# Side-chain substitutions in a minibinder against a Chloroflexota HD domain protein

The target was an HD domain-containing protein from Chloroflexota.

Target sequence: MSARYRLQQGLRALGAWLRPVEDAEAAQYLTPDLFALYCQMRRSERQHSLRVLRGVLQAGYTHPDVLVAALLHDVGKIRTRFWLWEKVLVVLVKAFFPALYWRWGSGLAQSWRRPFAVSVQHPAWGAEMVAAAGGPPLAVELIRRHQEALIAPPQTETDRLLCALQIVDNQN

Starting binder sequence: SAKEEILARLDQVLHDFFKEGIFQDFFDMLKNPDLASPEFRRIQFKGIVFFFLFISSNYQFAQKLD

Predicted structure:
Amino acid sequence: MSARYRLQQGLRALGAWLRPVEDAEAAQYLTPDLFALYCQMRRSERQHSLRVLRGVLQAGYTHPDVLVAALLHDVGKIRTRFWLWEKVLVVLVKAFFPALYWRWGSGLAQSWRRPFAVSVQHPAWGAEMVAAAGGPPLAVELIRRHQEALIAPPQTETDRLLCALQIVDNQN
Amino acid sequence: SAKEEILARLDQVLHDFFKEGIFQDFFDMLKNPDLASPEFRRIQFKGIVFFFLFISSNYQFAQKLD
Repeated sequence: MSARYRLQQGLRALGAWLRPVEDAEAAQYLTPDLFALYCQMRRSERQHSLRVLRGVLQAGYTHPDVLVAALLHDVGKIRTRFWLWEKVLVVLVKAFFPALYWRWGSGLAQSWRRPFAVSVQHPAWGAEMVAAAGGPPLAVELIRRHQEALIAPPQTETDRLLCALQIVDNQN
Repeated sequence: SAKEEILARLDQVLHDFFKEGIFQDFFDMLKNPDLASPEFRRIQFKGIVFFFLFISSNYQFAQKLD
């Protein structure tokens, strides 16, 4: 399981690097103001968001606000820049020292804590950015909560949609 | 078991590494040299090398728990 899945992830990354990003696909579901936010994301983030959009559609979810959330759930990451090695550190600390990850990420996005703050807080930052750009309230809520731990089975329609987004996001 | 726990964490780390698009961002940086100085690129490369050395060492350690 693990080795085959890791090979597939590696081949996906290589293929994505070699191909242009089909941003016109995202434009179908976004207002001009929301599309402007989408275009501010890095190439890797836009490619990821399109995979999540396609996955949500393939799972049968066509609600426009869910599609907006699929495309913009990571947009809060553009608020600050950080280096690739900082991303590596965040991934390692989150996996092996989760208490430190949450503590370091809950503070101000300054100095060496910046990459942790981005990782922890980008859902809230993205929700604020999308709301300010006129995004629909359901999309804003889904973005804000997209990394929230949910207890299965979901209890509300919003929790059901959030769970579906999270499953597709984790797969892509 | 301790072995299974470590291997699960390493699997999650690899999943998150690829999901964050770190390889894609690195190759985009190499393709577009105006985006980064040679020193900046070396620092990013060292970070990726450290990541895989760390993964390899912890994988070897976990196998010894058998």

All structures and binding outcomes were computed rather than measured.

## 1. F27D

The F27D variant was predicted to be a worse binder than the starting design, which remained the running best. In binder helix 2, Phe27 had rested against target Trp17. Asp27 kept that contact, hydrogen-bonded to the tryptophan and formed a salt bridge with target Arg43. These bonds may not have repaid the loss of a hydrophobic ring, and binder Phe51 and Phe54 also left target Leu92.

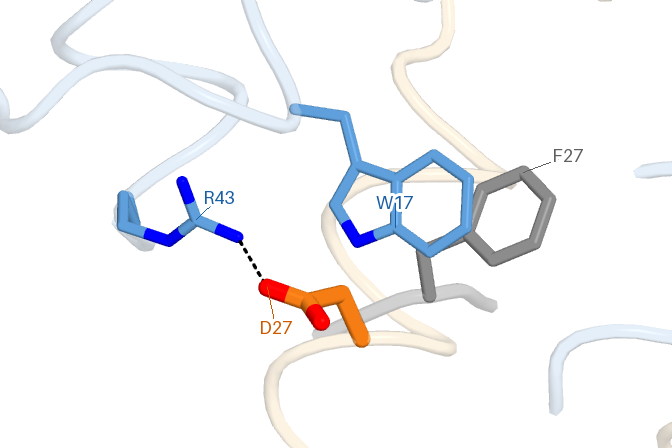
F27D, with the old side chain gray, the new one orange, and target Trp17 and Arg43 blue. Only one of the repeated predictions is pictured each time, with dashes for its possible hydrogen bonds; the text follows the consensus of the predictions, so the two can differ.

## 2. D16Y

Predicted binding was impaired in the D16Y variant. In helix 1, Tyr16 reached beyond the aspartate's partner, target Val91, to Lys94 and Ala95. However, binder His15 lost its hydrogen bond to the target's Asn170 backbone, which may have outweighed the added contact.

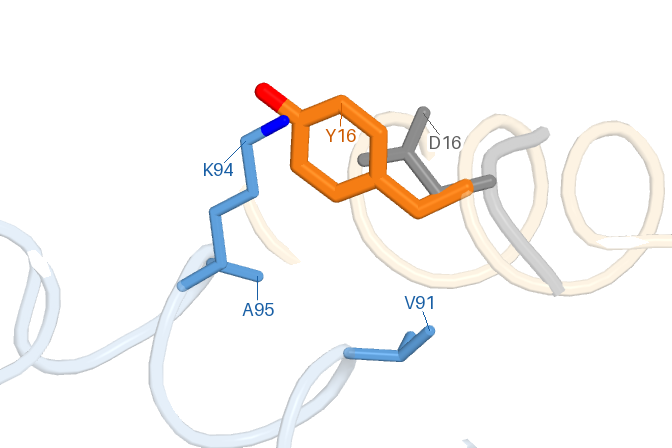
D16Y with target Val91, Lys94 and Ala95.

## 3. G21H

The G21H complex was modelled as about as tight as the running best, and the substitution was not kept. The binder's loop glycine had only grazed target Ser44, whereas histidine lay against Ser44 and His48. Binder Lys19 lost its own contact with His48, suggesting an even trade.

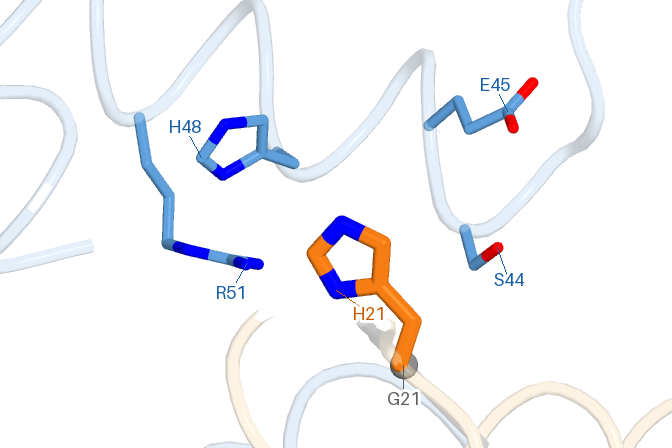
G21H with target Ser44 and His48.

## 4. E20D and D28Q

With E20D and D28Q, the binder was expected to hold the target far more loosely. Binder Glu20 and Asp28 had formed salt bridges with target Lys77 and Arg43, respectively. Shortening one acid and neutralizing the other could have disrupted these pairs, but the variant could not be placed reliably on the target.

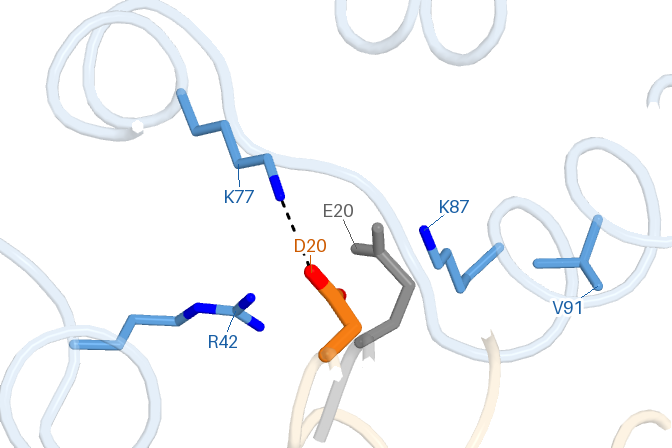
E20D with target Lys77 and Lys87.

## 5. F51M

The F51M variant was predicted to be about as good a binder as the running best, so Phe51 stayed. Methionine met the same target residues, Val88 and Leu92, suggesting that a flexible hydrophobic chain could stand in for this helix 3 ring.

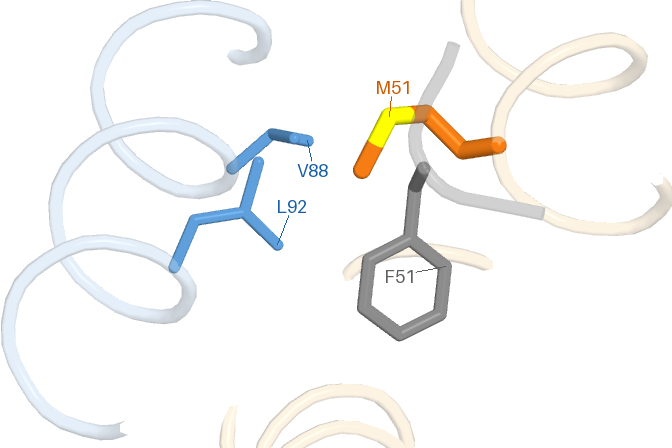
F51M with target Val88 and Leu92.

## 6. L10V and F27L

Computed binding improved with L10V and F27L, and this variant became the running best. Binder Val10 gave up the leucine's steady contact with target Phe96. Leu27 stayed against target Trp17 and added a hydrogen bond to it through its own backbone. Unlike aspartate, leucine preserved a hydrophobic partner for the tryptophan, a plausible advantage, although neither substitution was tested alone.

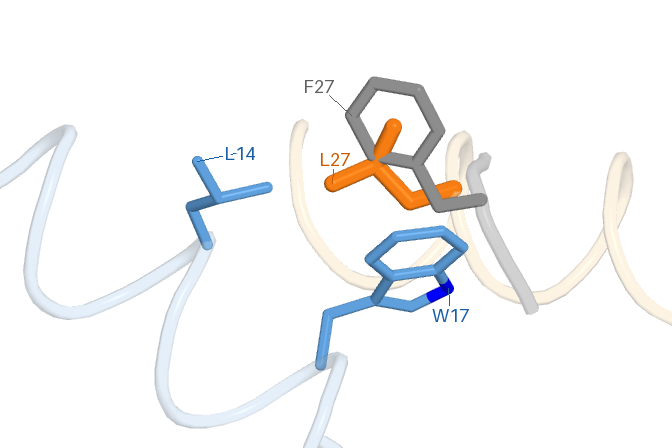
F27L with target Leu14 and Trp17.

## 7. L7K, D28L, F40I and Q44D

The complex carrying L7K, D28L, F40I and Q44D was modelled as far looser than the running best. Binder position 7 had little contact to lose, but Leu28 gave up the salt bridge to target Arg43, and Ile40 left target Trp83. Asp44 lost the glutamine's hydrogen bonds to the target backbone at Leu84 and Trp85. The binder also shifted, further obscuring which change mattered.

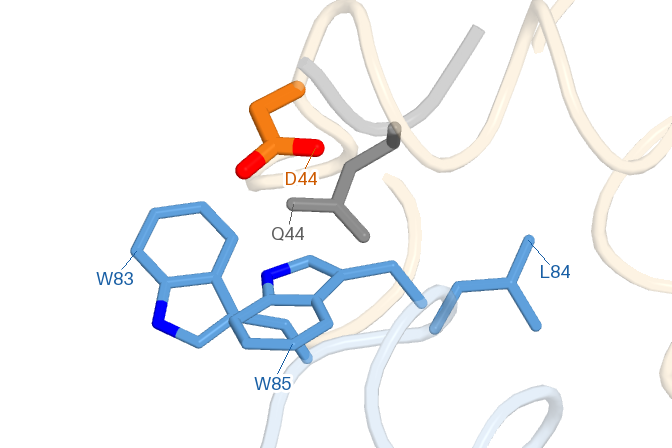
Q44D with target Trp83, Leu84 and Trp85.

## 8. F17Y, K19A, Q24M and K31L

With F17Y, K19A, Q24M and K31L, the binder was expected to bind more loosely. Its position 17 remained marginal to the interface. Ala19 lost the salt bridge to target Asp169, while Met24 and Leu31 lost hydrogen bonds to target Gln47 and the Trp17 backbone, respectively. Their nonpolar contacts apparently did not compensate.

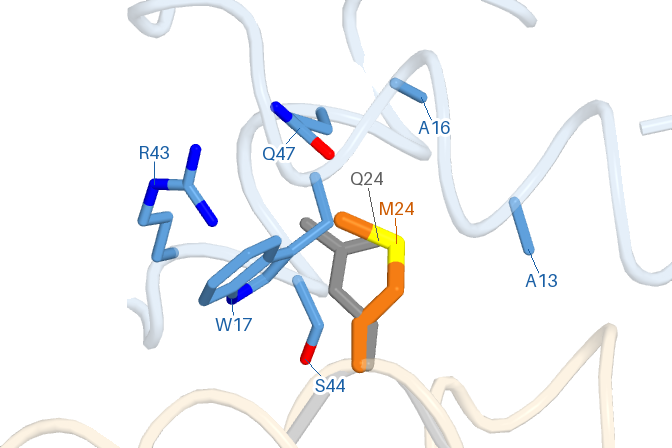
Q24M with target Trp17, Ser44 and Gln47.

## 9. R9F, H15W, Q24H and D25S

The variant with R9F, H15W, Q24H and D25S was predicted to be a far worse binder than the running best. Binder Arg9, His15 and Gln24 had hydrogen-bonded to target Ala95, Asn170 and Gln47, respectively, and Asp25 had paired with target Arg42 and Lys87. Disturbing so much polar chemistry was probably costly, but no dependable binding arrangement emerged to show how.

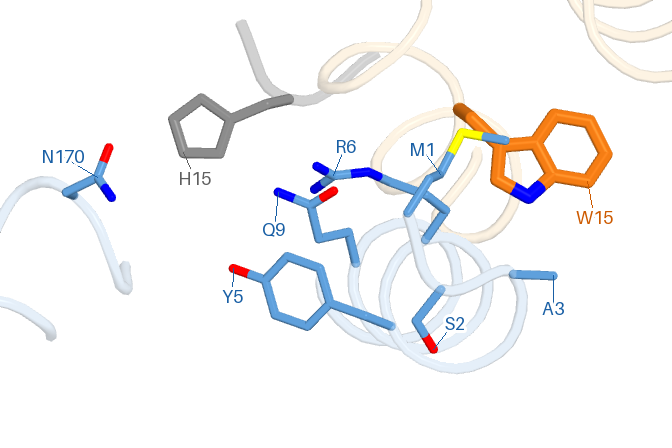
H15W laid onto the earlier design's pose, with target Arg6, Gln9 and Asn170.

## 10. K19A and F51V

Predicted binding was impaired with K19A and F51V. Binder Ala19 lost target His48 and Asp169, while the short Val51 reached target Val88 but no longer Leu92. K19A had again accompanied a setback, consistent with a useful salt bridge, though the smaller side chain at 51 could also have been responsible.

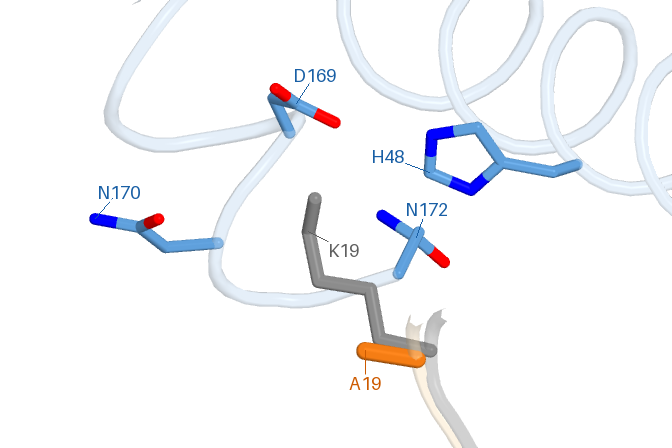
K19A with target His48 and Asp169.

## 11. G21Y

The G21Y complex was computed to be less tight than the running best. Binder Tyr21 lay against target Ser44 and His48 and hydrogen-bonded to the latter. As with histidine, binder Lys19 left His48, but here binder Gln24 and Asp11 also lost hydrogen bonds to target Gln47 and Arg6. The larger ring may have been harder to accommodate.

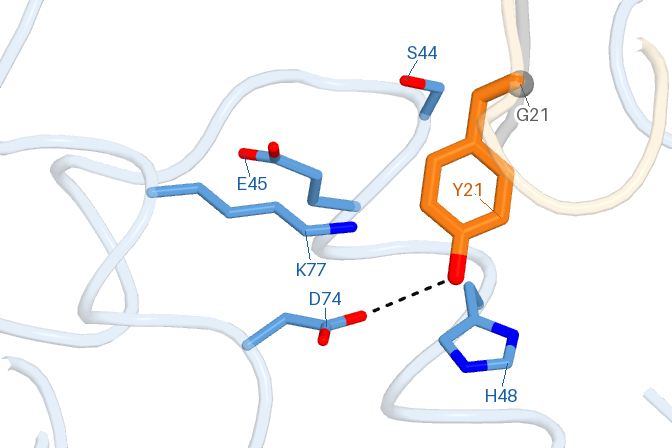
G21Y with target Ser44 and His48.

## 12. V13A

With V13A, the binder was predicted to bind far more tightly, and it became the running best. In helix 1, Val13 had pressed against target Val91, Leu92, Ala95 and Phe96, which alanine only brushed. Meanwhile, binder Arg9, Gln24 and Phe50 gained packing against target Ala95, Ala13 and Leu92, respectively. Removing bulk probably let the surrounding surfaces fit better, and alanine also favors helices more than valine does.

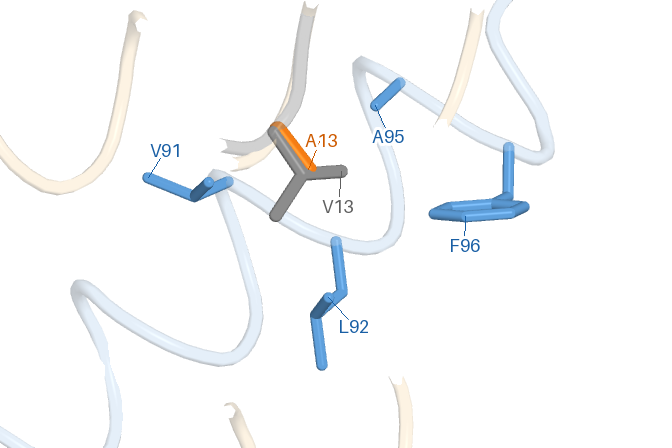
V13A with target Val91, Leu92, Ala95 and Phe96.

## 13. F23L, F40E, Q44F and G47A

The variant with F23L, F40E, Q44F and G47A was modelled as a better binder and became the running best. Binder Phe44 exchanged hydrogen bonds to the target backbone for hydrophobic contact with Leu84 and Trp85, and Ala47 set a methyl group against target Val88. Leu23 only skimmed the target, while Glu40 retained contact with target Trp83. Snugger packing along helix 3 may have helped, but no substitution was isolated.

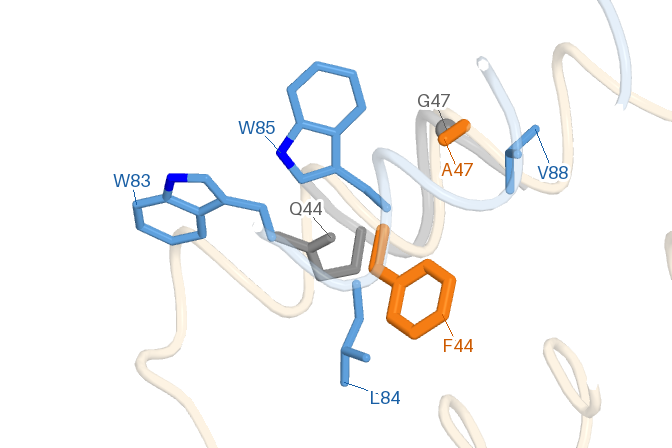
Q44F and G47A with target Leu84, Trp85 and Val88.

## 14. F44T and I55M

Computed binding was essentially unchanged with F44T and I55M, and neither was kept. Binder Thr44 retained target Leu84 but lost Trp85, while Met55 met target Phe96 as isoleucine had. The ring at 44 thus appeared dispensable.

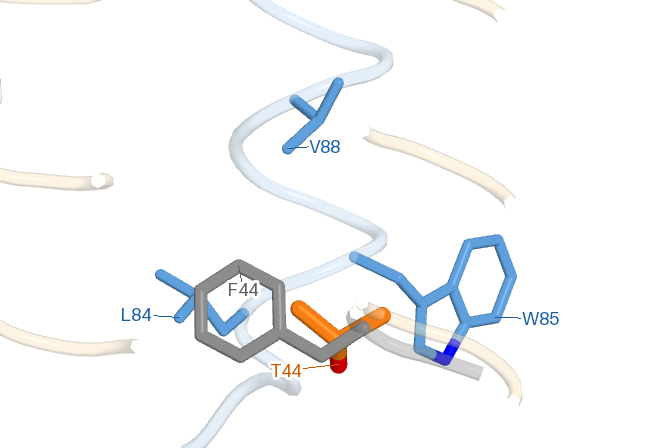
F44T with target Leu84 and Trp85.

## 15. V10I, Q24E, F44N and F61I

The complex carrying V10I, Q24E, F44N and F61I was predicted to be about as tight as the running best, which was retained. Binder Ile10 made firmer contact with target Phe96, Glu24 kept the glutamine's partners, and position 61 stayed off the interface. Asn44 touched target Leu84 and hydrogen-bonded to the Trp85 backbone, perhaps offsetting the lost ring.

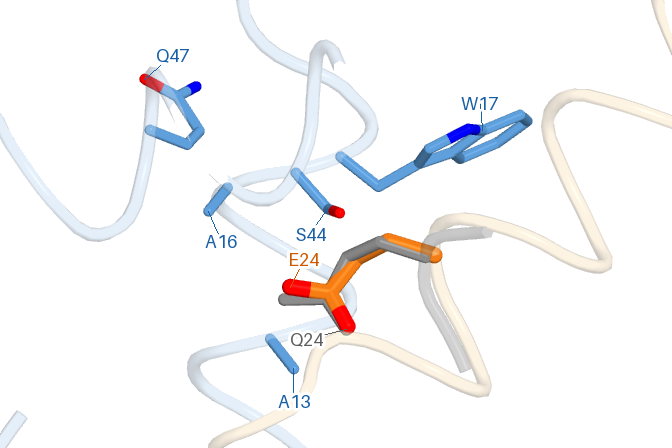
Q24E with target Ala13 and Trp17.

## 16. Q24E

With Q24E alone, the binder was expected to bind much as before, and the substitution was not kept. Both side chains lay against target Ala13 and Trp17. Binder Asp28 lost its salt bridge to target Arg43, suggesting that this pair was not essential here.

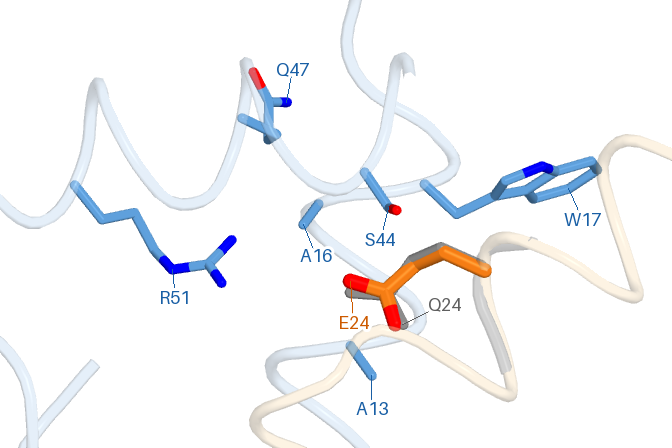
Q24E with target Ala13, Trp17 and Gln47.

## What the predictions favored

The overall best was variant 13, predicted to bind far better than the start. It carried L10V, V13A, F23L, F27L, F40E, Q44F and G47A.

Final binder sequence: SAKEEILARVDQALHDFFKEGILQDFLDMLKNPDLASPEERRIFFKAIVFFFLFISSNYQFAQKLD

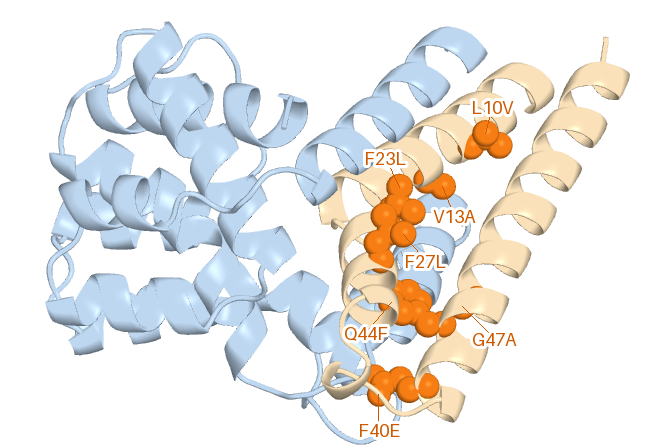
The final complex, with the target pale blue, the binder pale orange and side chains that differ from the start as orange spheres.

The predictions favored a closely fitted, largely hydrophobic cover for the target's Leu84 to Phe96 surface. The clearest preference was for alanine over valine at binder position 13. Binder Ile22, Ala47, Phe50, Phe51 and Phe54 helped complete the cover. Position 51 tolerated methionine, and position 44 accepted phenylalanine, threonine or asparagine. Against target Trp17, binder position 27 fared better hydrophobic than acidic.

The favored design also kept complementary charges: binder Asp11, Glu20, Asp25 and Asp28 paired with target Arg6, Lys77, Lys87 and Arg43, respectively, and binder Lys19 with target Asp169. Variants that replaced any of the last four binder residues were predicted to bind worse, though always alongside other substitutions. The predictions also argued against tyrosine at binder positions 16 and 21, where new local contacts came with losses elsewhere.